Shaping a nanobody against an EthD domain-containing protein

The starting design is a 124-residue nanobody whose three binding loops, CDR1 to CDR3, rest against helices and a strand of an EthD domain-containing protein from Actinomycetes.

Target: MPKLIGLFHRKDGLSAAEFRDYYENHHAPFAMSHFAHLFASYTRNYVDAPYADDGAPSHHDGVDVVTEIVFHDESAMHEMFAMAEQDPSLRGAIAADEAAFMNREANRILLVTDHESSAGPGPAEY

Starting design: QVKLEESGGGSVQTGGSLRLTCAASGRLLFDLVVGWFRQAPGKEREFVSGISFIGRPFGYADSVKGRFTISRDNAKNTVDLQMNSLKPEDTAIYYCAAGFGLFYDTDEDDYDYWGQGTQVTVSS

Predicted structure:
């Protein structure tokens, strides 16, 4: 199953809470309304801990969220791109919504291949 | 900051071929949308072709379809425009442009970085 990883940064001037609120209540529902049928999963992993004492997190260079999109197959991934490429209104709306809460220049998007290890037994019970 | 540089321009006769290359420094292109634009003398700059970061071409202008091929090489950090069966009306300055996000369109205002352009001249 193809997987995209987004390493996303909040727009300057937003708190982490404001960024999360926008993503969860506006951007993610917008994306789901168009692409949910193509996604096997759609996960936002928000960074909870601030970086060490070498900087304040309010406008830091660190990643604010690690987003994971898993598509059902290669065809589903290509369909998402095709839908946006063929619909200027949809493209424009996506770009505008991202610009409302993300620092798009800082963002990175990765097409990845998963490798898993088997889980170990658990800690012994007491 | 991204810096884009076009190369491969020059003069060619009708029916000839050229390969333009857009090379980036300061950032890898693999997660950017890249487009080629051109501007003929006295005309507005127009979209020629674009390519998504997954390697999907997302348009060819009707005037170049079947003759031009856009491709991406993430290992070399380049995007190429192969131009075959060139015609005098293809004479223009060709620009490479890059934009952020998963999706872009044919509107030049949606591109954030621009190269300085390379001249292509097709003689009769």
């Amino acid at each position: 199953m193809p997987k995209l990883i987004g390493l996303f940064h909040r727009k300057d001037g937003l708190s982490a809470a404001e960024f999360r609120d926008y993503y969860e209540n506006h951007h993610a529902p917008f994306a789901m309304s168009h692409f949910a049928h193509l996604f096997a999963s759609y996960t936002r992993n928000y960074v909870d801990a601030p970086y060490a004492d070498d900087g304040a997190p309010s406008h830091h260079d660190g990643v604010d969220v690690v987003t994971e999109i898993v598509f059902h197959d290669e065809s589903a991934m290509h369909e998402m791109f095709a839908m946006a490429e063929q619909d200027p209104s949809l493209r424009g709306a996506i770009a505008a919504d991202e610009a409302a809460f993300m620092n798009r220049e800082a963002n990175r998007i990765l097409l990845v291949t998963d490798h898993e290890s088997s889980a170990g037994p658990g800690p012994a019970e007491y | 900051q991204v810096k884009l540089e076009e190369s491969g321009g020059g003069s060619v006769q009708t029916g000839g071929s050229l390969r333009l290359t857009c090379a980036a420094s300061g950032r890898l292109l693999f997660d950017l949308v890249v487009g080629w634009f051109r501007q003929a003398p006295g005309k507005e700059r127009e979209f020629v072709s674009g390519i998504s970061f997954i390697g999907r071409p997302f348009g060819y202008a009707d005037s170049v379809k079947g003759r031009f091929t856009i491709s991406r090489d993430n290992a070399k950090n380049t995007v190429d425009l192969q131009m075959n069966s060139l015609k005098p009306e293809d004479t223009a300055i060709y620009y490479c442009a890059a934009g952020f996000g998963l999706f872009y369109d044919t509107d030049e205002d949606d591109y954030d970085y621009w190269g300085q352009g390379t001249q292509v001249t097709v003689s009769s």

CDR1 meets the target's strand from Arg108 to Leu110, CDR2 covers the helix around target Phe81, and CDR3 reaches from there to target Arg91 and Glu105. Numbering runs sequentially along each chain, without an antibody scheme. All structures and outcomes here are computed, and none is confirmed by experiment.

Q: Step 1 changes the binder's phenylalanine 53 to leucine and tyrosine 104 to phenylalanine. Phe53 touches target Leu4, Phe81 and Ile109, while the Tyr104 backbone hydrogen-bonds to target Arg91. Is the variant predicted to bind more strongly or weakly than the start?

A: More strongly, and it becomes the running best. Leu53 keeps target Phe81 and Ile109, and Phe104 keeps the backbone bond. A smaller side chain apparently suffices at 53, though neither mutation is tested alone.

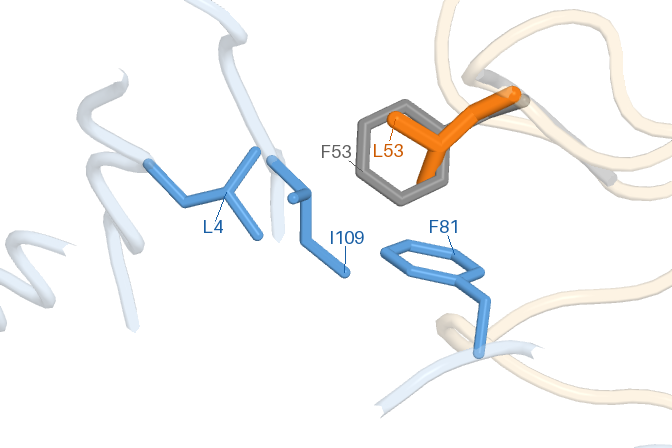
Phenylalanine 53 to leucine near target Leu4, Phe81 and Ile109, with the old side chain gray, the new orange and target residues blue. Here and below, any dashes link polar atoms that lie close in one sampled model; the text counts only contacts that most of the models share.

Q: Step 2 changes phenylalanine 30 to serine and arginine 56 to valine. Phe30 rests on target Leu110. Arg56 lies along the target's helix, hydrogen-bonding to His78 and forming a salt bridge with Glu85. Does the modelled binder attach better?

A: No, less well, so both are dropped. Ser30 has no steady contact, and Val56 only grazes target His78. Lost hydrophobic cover, lost polar bonds or both may be responsible.

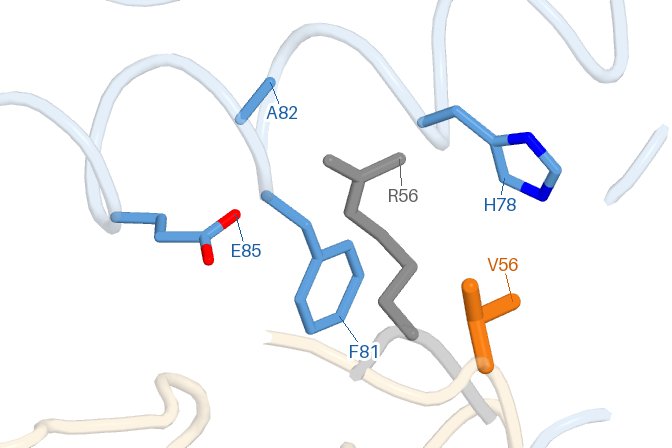
Arginine 56 to valine near target His78, Phe81, Ala82 and Glu85.

Q: Step 3 changes isoleucine 54 to tyrosine and leucine 102 to tyrosine. Ile54 touches target Met77, His78 and Phe81, and Leu102 touches target Phe81 and Ile109. Is this a gain, a loss or neutral for predicted binding?

A: A loss, and the running best stands. Tyr54 meets target Phe81 and Leu111, while Tyr102 leaves Phe81 and hydrogen-bonds to target Glu98. Neighboring contacts also disappear, suggesting that bulky polar rings fit this hydrophobic patch poorly.

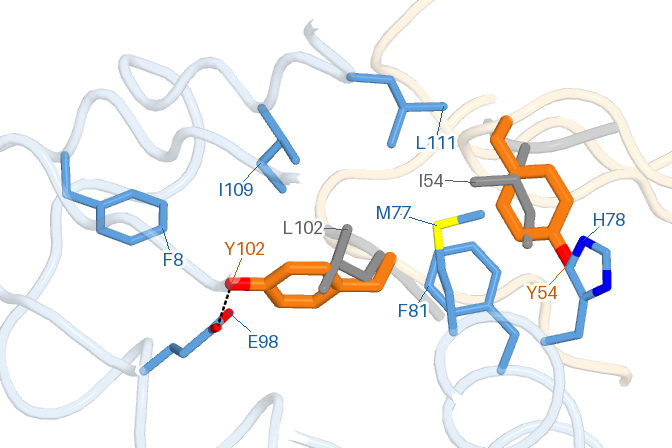
Isoleucine 54 and leucine 102 to tyrosine near target Phe81, Glu98 and Leu111.

Q: Step 4 changes phenylalanine 30 to serine, isoleucine 54 to leucine and leucine 102 to isoleucine. The old residues cover target Leu110, Met77, His78, Phe81 and Ile109. Does predicted binding get worse or better?

A: Far worse, and nothing is kept. The binder cannot be placed reliably, so its contacts offer no explanation. Serine 30 recurs from step 2, hinting that the ring on target Leu110 matters.

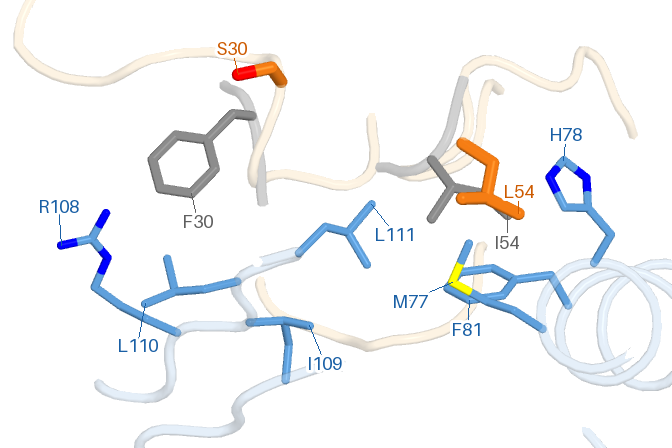
Isoleucine 54 to leucine and phenylalanine 30 to serine near target Phe81 and Leu110.

Q: Step 5 changes arginine 56 to glutamate and leucine 102 to phenylalanine. Arg56 pairs with target Glu85, and Leu102 sits against target Phe81 and Ile109. How would predicted affinity compare with the running best?

A: Much lower, with no dependable pose, so both are discarded. Glutamate may repel target Glu85, or the ring may crowd target Phe81.

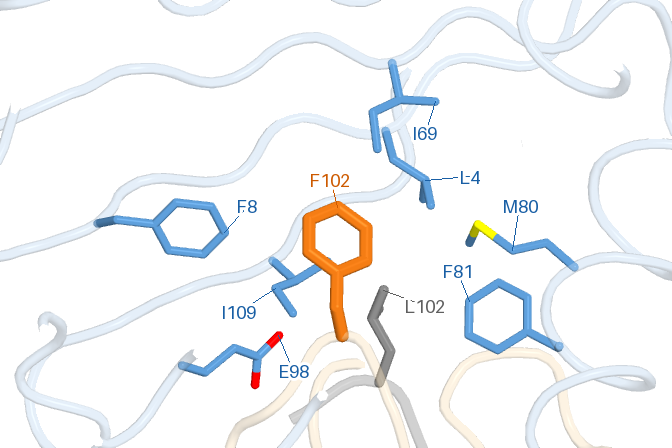
Leucine 102 to phenylalanine near target Phe81 and Ile109.

Q: Step 6 changes arginine 27 to serine, aspartate 31 to glutamate and leucine 53 to arginine. Arg27 and Asp31 hydrogen-bond to the target's backbone at Asn107 and Ile109, respectively, and Asp31 pairs with target Arg108. Leu53 touches target Phe81 and Ile109. What should this do to binding strength?

A: It is predicted to weaken it greatly, and the running best stays. No trustworthy pose emerges. Burying a charge at 53 could be costly, as could altering the reach of side chains that bond to the target's backbone.

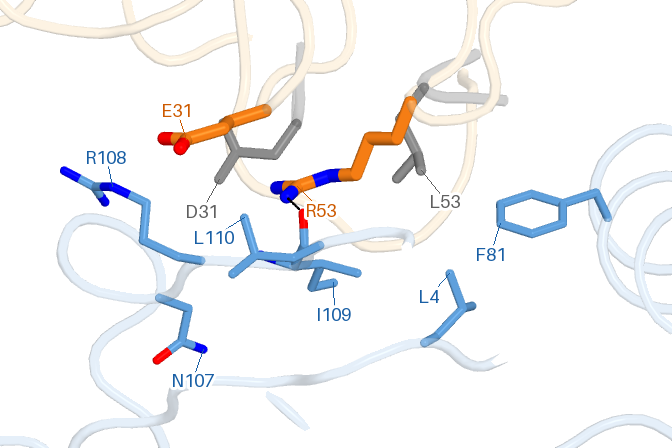
Aspartate 31 to glutamate and leucine 53 to arginine near target Phe81, Arg108 and Ile109.

Q: Step 7 changes aspartate 31 to tyrosine and leucine 53 to phenylalanine. Asp31 holds target Arg108 and Ile109, and Leu53 meets target Phe81 and Ile109. Is this a stronger or weaker binder in the prediction?

A: Far weaker, with uncertain placement, and it is set aside. The starting design docks with Phe53, so losing the aspartate's charge and backbone bond seems the likelier cause.

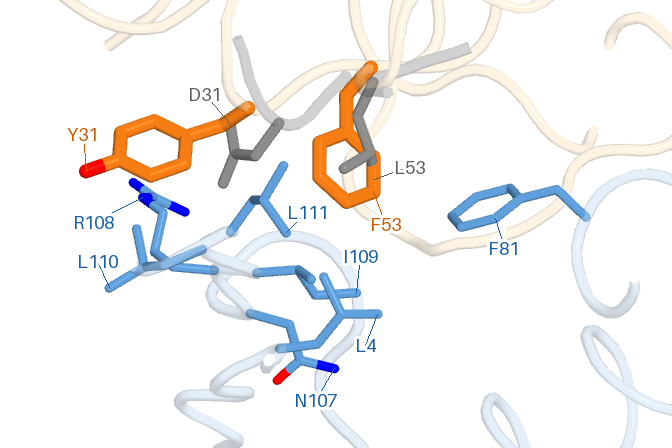
Leucine 53 to phenylalanine and aspartate 31 to tyrosine near target Phe81, Arg108 and Ile109.

Q: Step 8 changes serine 52 to asparagine, isoleucine 54 to leucine and phenylalanine 58 to threonine. Ser52 touches target Phe81, Ile54 covers target Met77, His78 and Phe81, and Phe58 leans on target Glu85. Is the binder expected to attach better?

A: Yes, and all three carry forward. Asn52 hydrogen-bonds to target Glu85, Leu54 keeps its predecessor's partners, and Thr58 makes no steady contact. Target Glu85 loses its salt bridge with binder Arg56 but gains a bond to the binder's Phe104 backbone. These new hydrogen bonds may explain the shared gain.

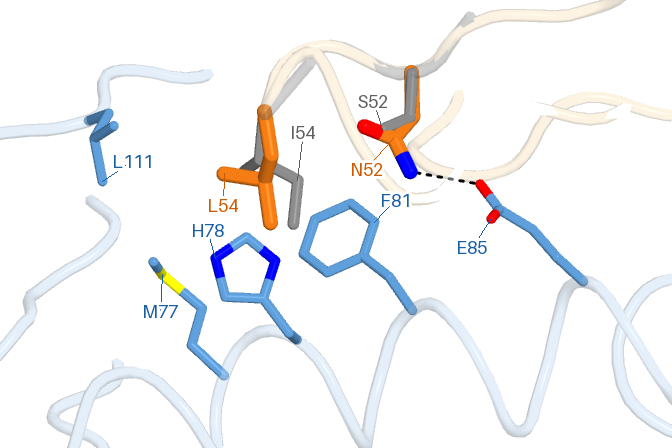
Isoleucine 54 to leucine and serine 52 to asparagine near target Met77, Phe81 and Glu85.

Q: Step 9 changes leucine 53 to phenylalanine and proline 57 to lysine. Leu53 touches target Phe81 and Ile109, and Pro57 now touches target Ala82. Gain, loss or neutral for computed binding?

A: A large loss, so neither stays. The binder finds no convincing position. Removing proline may loosen CDR2, or the larger ring may no longer fit.

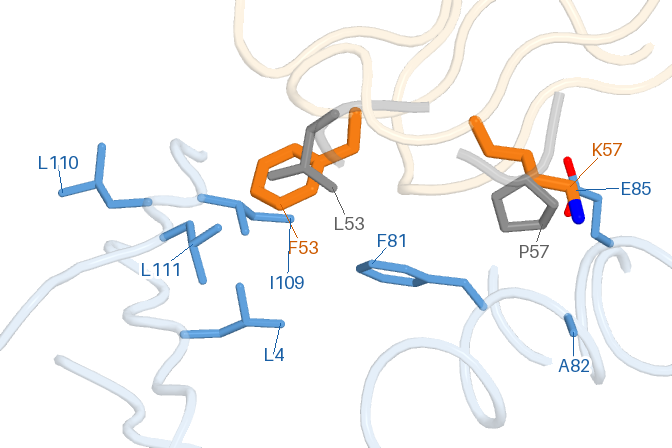
Leucine 53 to phenylalanine and proline 57 to lysine near target Phe81, Ala82 and Ile109.

Q: Step 10 changes glycine 101 to tyrosine and leucine 102 to valine. Gly101 just brushes target Arg104, and Leu102 covers target Phe81 and Ile109. Does modelled binding get worse or better?

A: Most likely neither, and the running best is unchanged. Val102 keeps the same partners, and Tyr101 reaches target Ala95 and Arg104. Contacts lost by binder Asn52 and Arg56 may offset the additions.

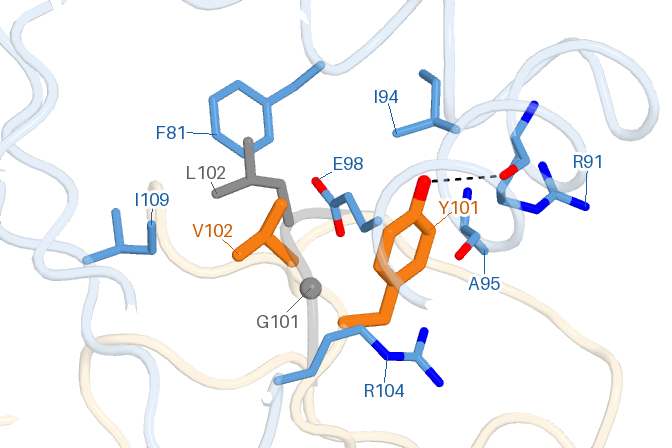
Leucine 102 to valine and glycine 101 to tyrosine near target Phe81, Ala95 and Arg104.

Q: Step 11 changes leucine 54 to isoleucine, phenylalanine 100 to arginine and phenylalanine 104 to leucine. Leu54 covers target Met77, His78 and Phe81, Phe100 lies on target Arg104 and Glu105, and Phe104 meets target Glu85. How would predicted affinity compare?

A: Lower, so none is kept. Ile54 keeps the same partners, Arg100 bonds to the backbone of target Glu105, and Leu104 loses steady contact. Binder Arg27 and Asp31 lose their bonds to the target's backbone, perhaps because a positive charge near target Arg104 unsettles this edge.

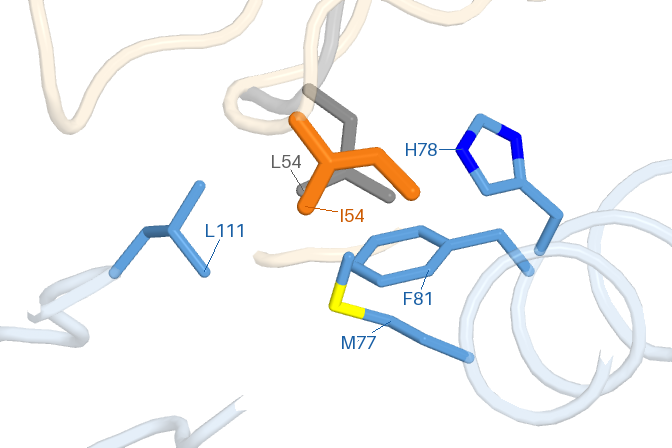
Leucine 54 to isoleucine near target Met77, His78, Phe81 and Leu111.

Q: Step 12 changes phenylalanine 100 to proline, leucine 102 to serine and phenylalanine 103 to aspartate. Phe100 rests on target Arg104 and Glu105, Leu102 on target Phe81 and Ile109, and Phe103 on target Phe81, Ala84, Glu85 and Ile94. What is the expected effect on binding?

A: A severe weakening, and the variant is dropped. Its pose is unresolved, plausibly because CDR3 loses much of its hydrophobic surface.

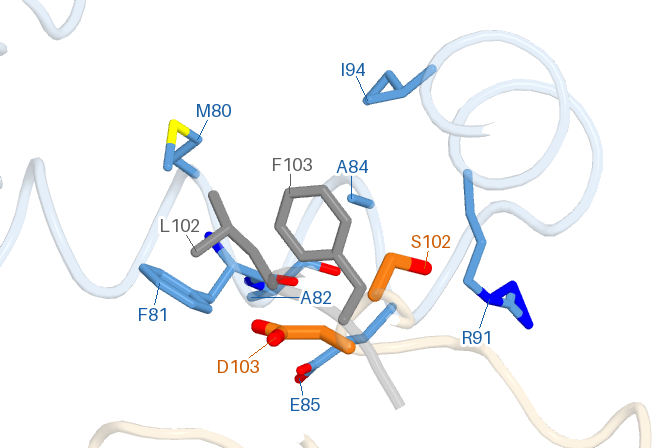
Phenylalanine 103 to aspartate and leucine 102 to serine, laid onto the earlier design's pose, near target Phe81, Ala84 and Ile94.

Q: Step 13 changes phenylalanine 103 to arginine and phenylalanine 104 to asparagine. Phe103 sits among target Phe81, Ala84 and Ile94, and both rings touch target Glu85. Is predicted binding stronger or weaker?

A: Much weaker, so the running best holds. The binder shifts: Arg103 lies against target Arg91 and near target Arg104, while Asn104 hydrogen-bonds to that same Arg91. Charge repulsion and lost hydrophobic packing probably outweigh this bond.

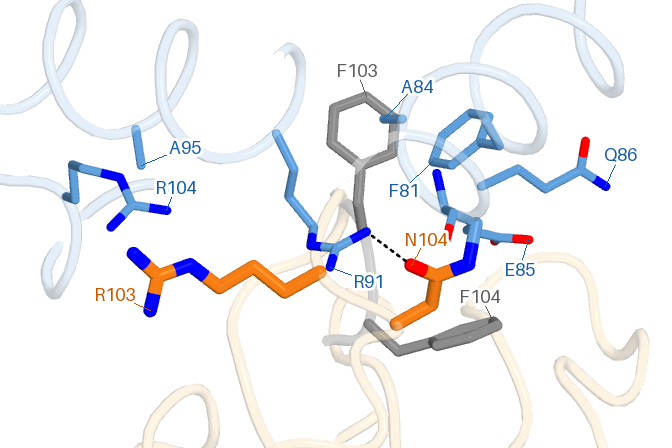
Phenylalanine 103 to arginine and phenylalanine 104 to asparagine near target Phe81, Arg91 and Arg104.

Q: Step 14 changes arginine 27 to histidine, phenylalanine 100 to glutamine and phenylalanine 103 to tryptophan. Arg27 bonds to the target's backbone at Glu105 and Asn107, Phe100 covers target Arg104 and Glu105, and Phe103 nestles by target Phe81 and Ile94. Does the modelled binder attach better?

A: No, far less well, and all three are discarded. Without a reliable pose the cause is unclear, but tryptophan may be too large, or histidine too short.

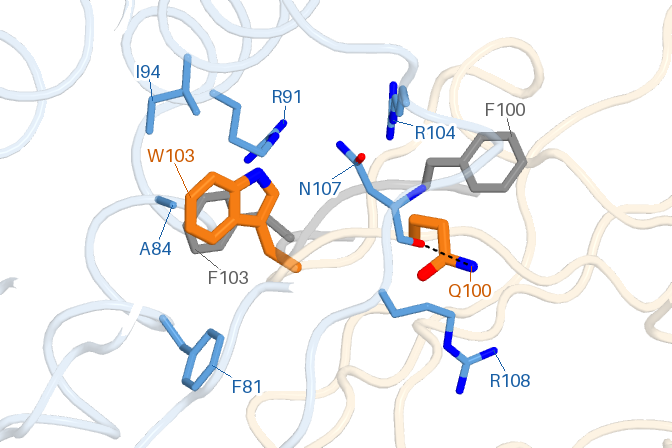
Phenylalanine 103 to tryptophan and phenylalanine 100 to glutamine near target Phe81, Ile94 and Arg104.

Q: Step 15 changes arginine 56 to threonine, phenylalanine 100 to leucine and threonine 106 to proline. Arg56 contacts target His78, Phe100 lies on target Arg104 and Glu105, and Thr106 skims target Arg91. Gain, loss or neutral for predicted binding?

A: A gain, giving a new running best. Leu100 keeps the packing without the old backbone bond to target Arg104, and binder Phe103 gains contact with target Arg91. Thr56 and Pro106 hardly reach the target. The contacts explain little, though proline may stiffen CDR3.

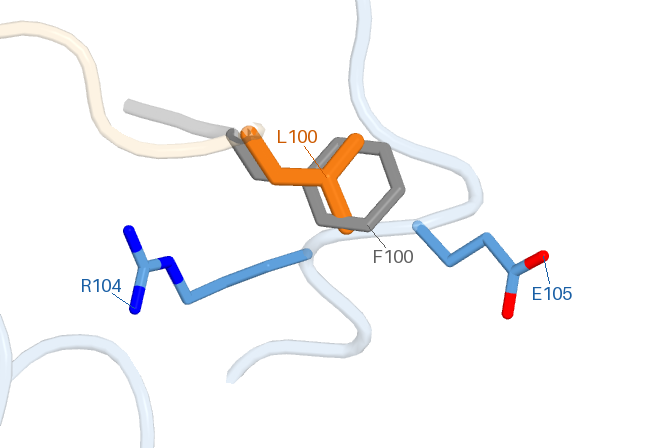
Phenylalanine 100 to leucine near target Arg104 and Glu105.

The overall best design combines steps 1, 8 and 15. It is predicted to bind far better than the start, with moderate confidence in the interface.

Final design: QVKLEESGGGSVQTGGSLRLTCAASGRLLFDLVVGWFRQAPGKEREFVSGINLLGTPTGYADSVKGRFTISRDNAKNTVDLQMNSLKPEDTAIYYCAAGLGLFFDPDEDDYDYWGQGTQVTVSS

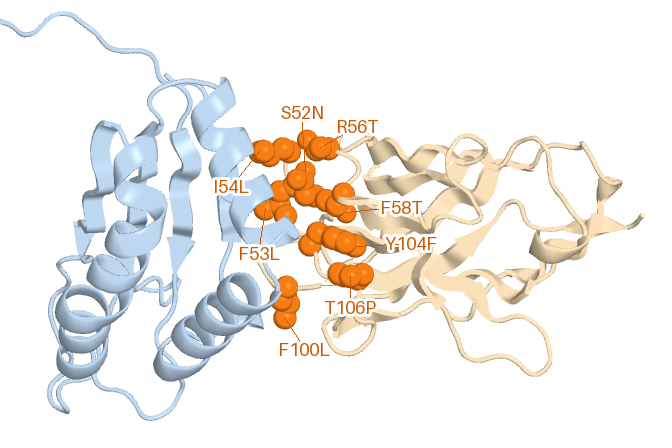
The final complex, with the target pale blue, the binder pale orange and side chains that differ from the start as orange spheres.

The predictions favor hydrophobic side chains of moderate size around target Phe81 and Ile109: leucines at binder positions 53, 54 and 102, with valine apparently tolerated at 102. They also favor keeping binder Phe103 among target Phe81, Ala84 and Ile94, Phe30 on target Leu110, Phe104 by target Glu85, and a nonpolar residue at 100 against target Arg104 and Glu105.

Around that core, the favored design bonds binder Arg27 and Asp31 to the target's backbone, Asn52 to target Glu85, and Asp105 to target Arg91. In that setting, binder positions 56 and 58 need no large side chain. Variants with charges at 53, 100 or 103, larger rings at 54, 102 or 103, or replacements at 27, 30 or 31 all fare worse and look best avoided. Because every step combines mutations, each preference remains an inference.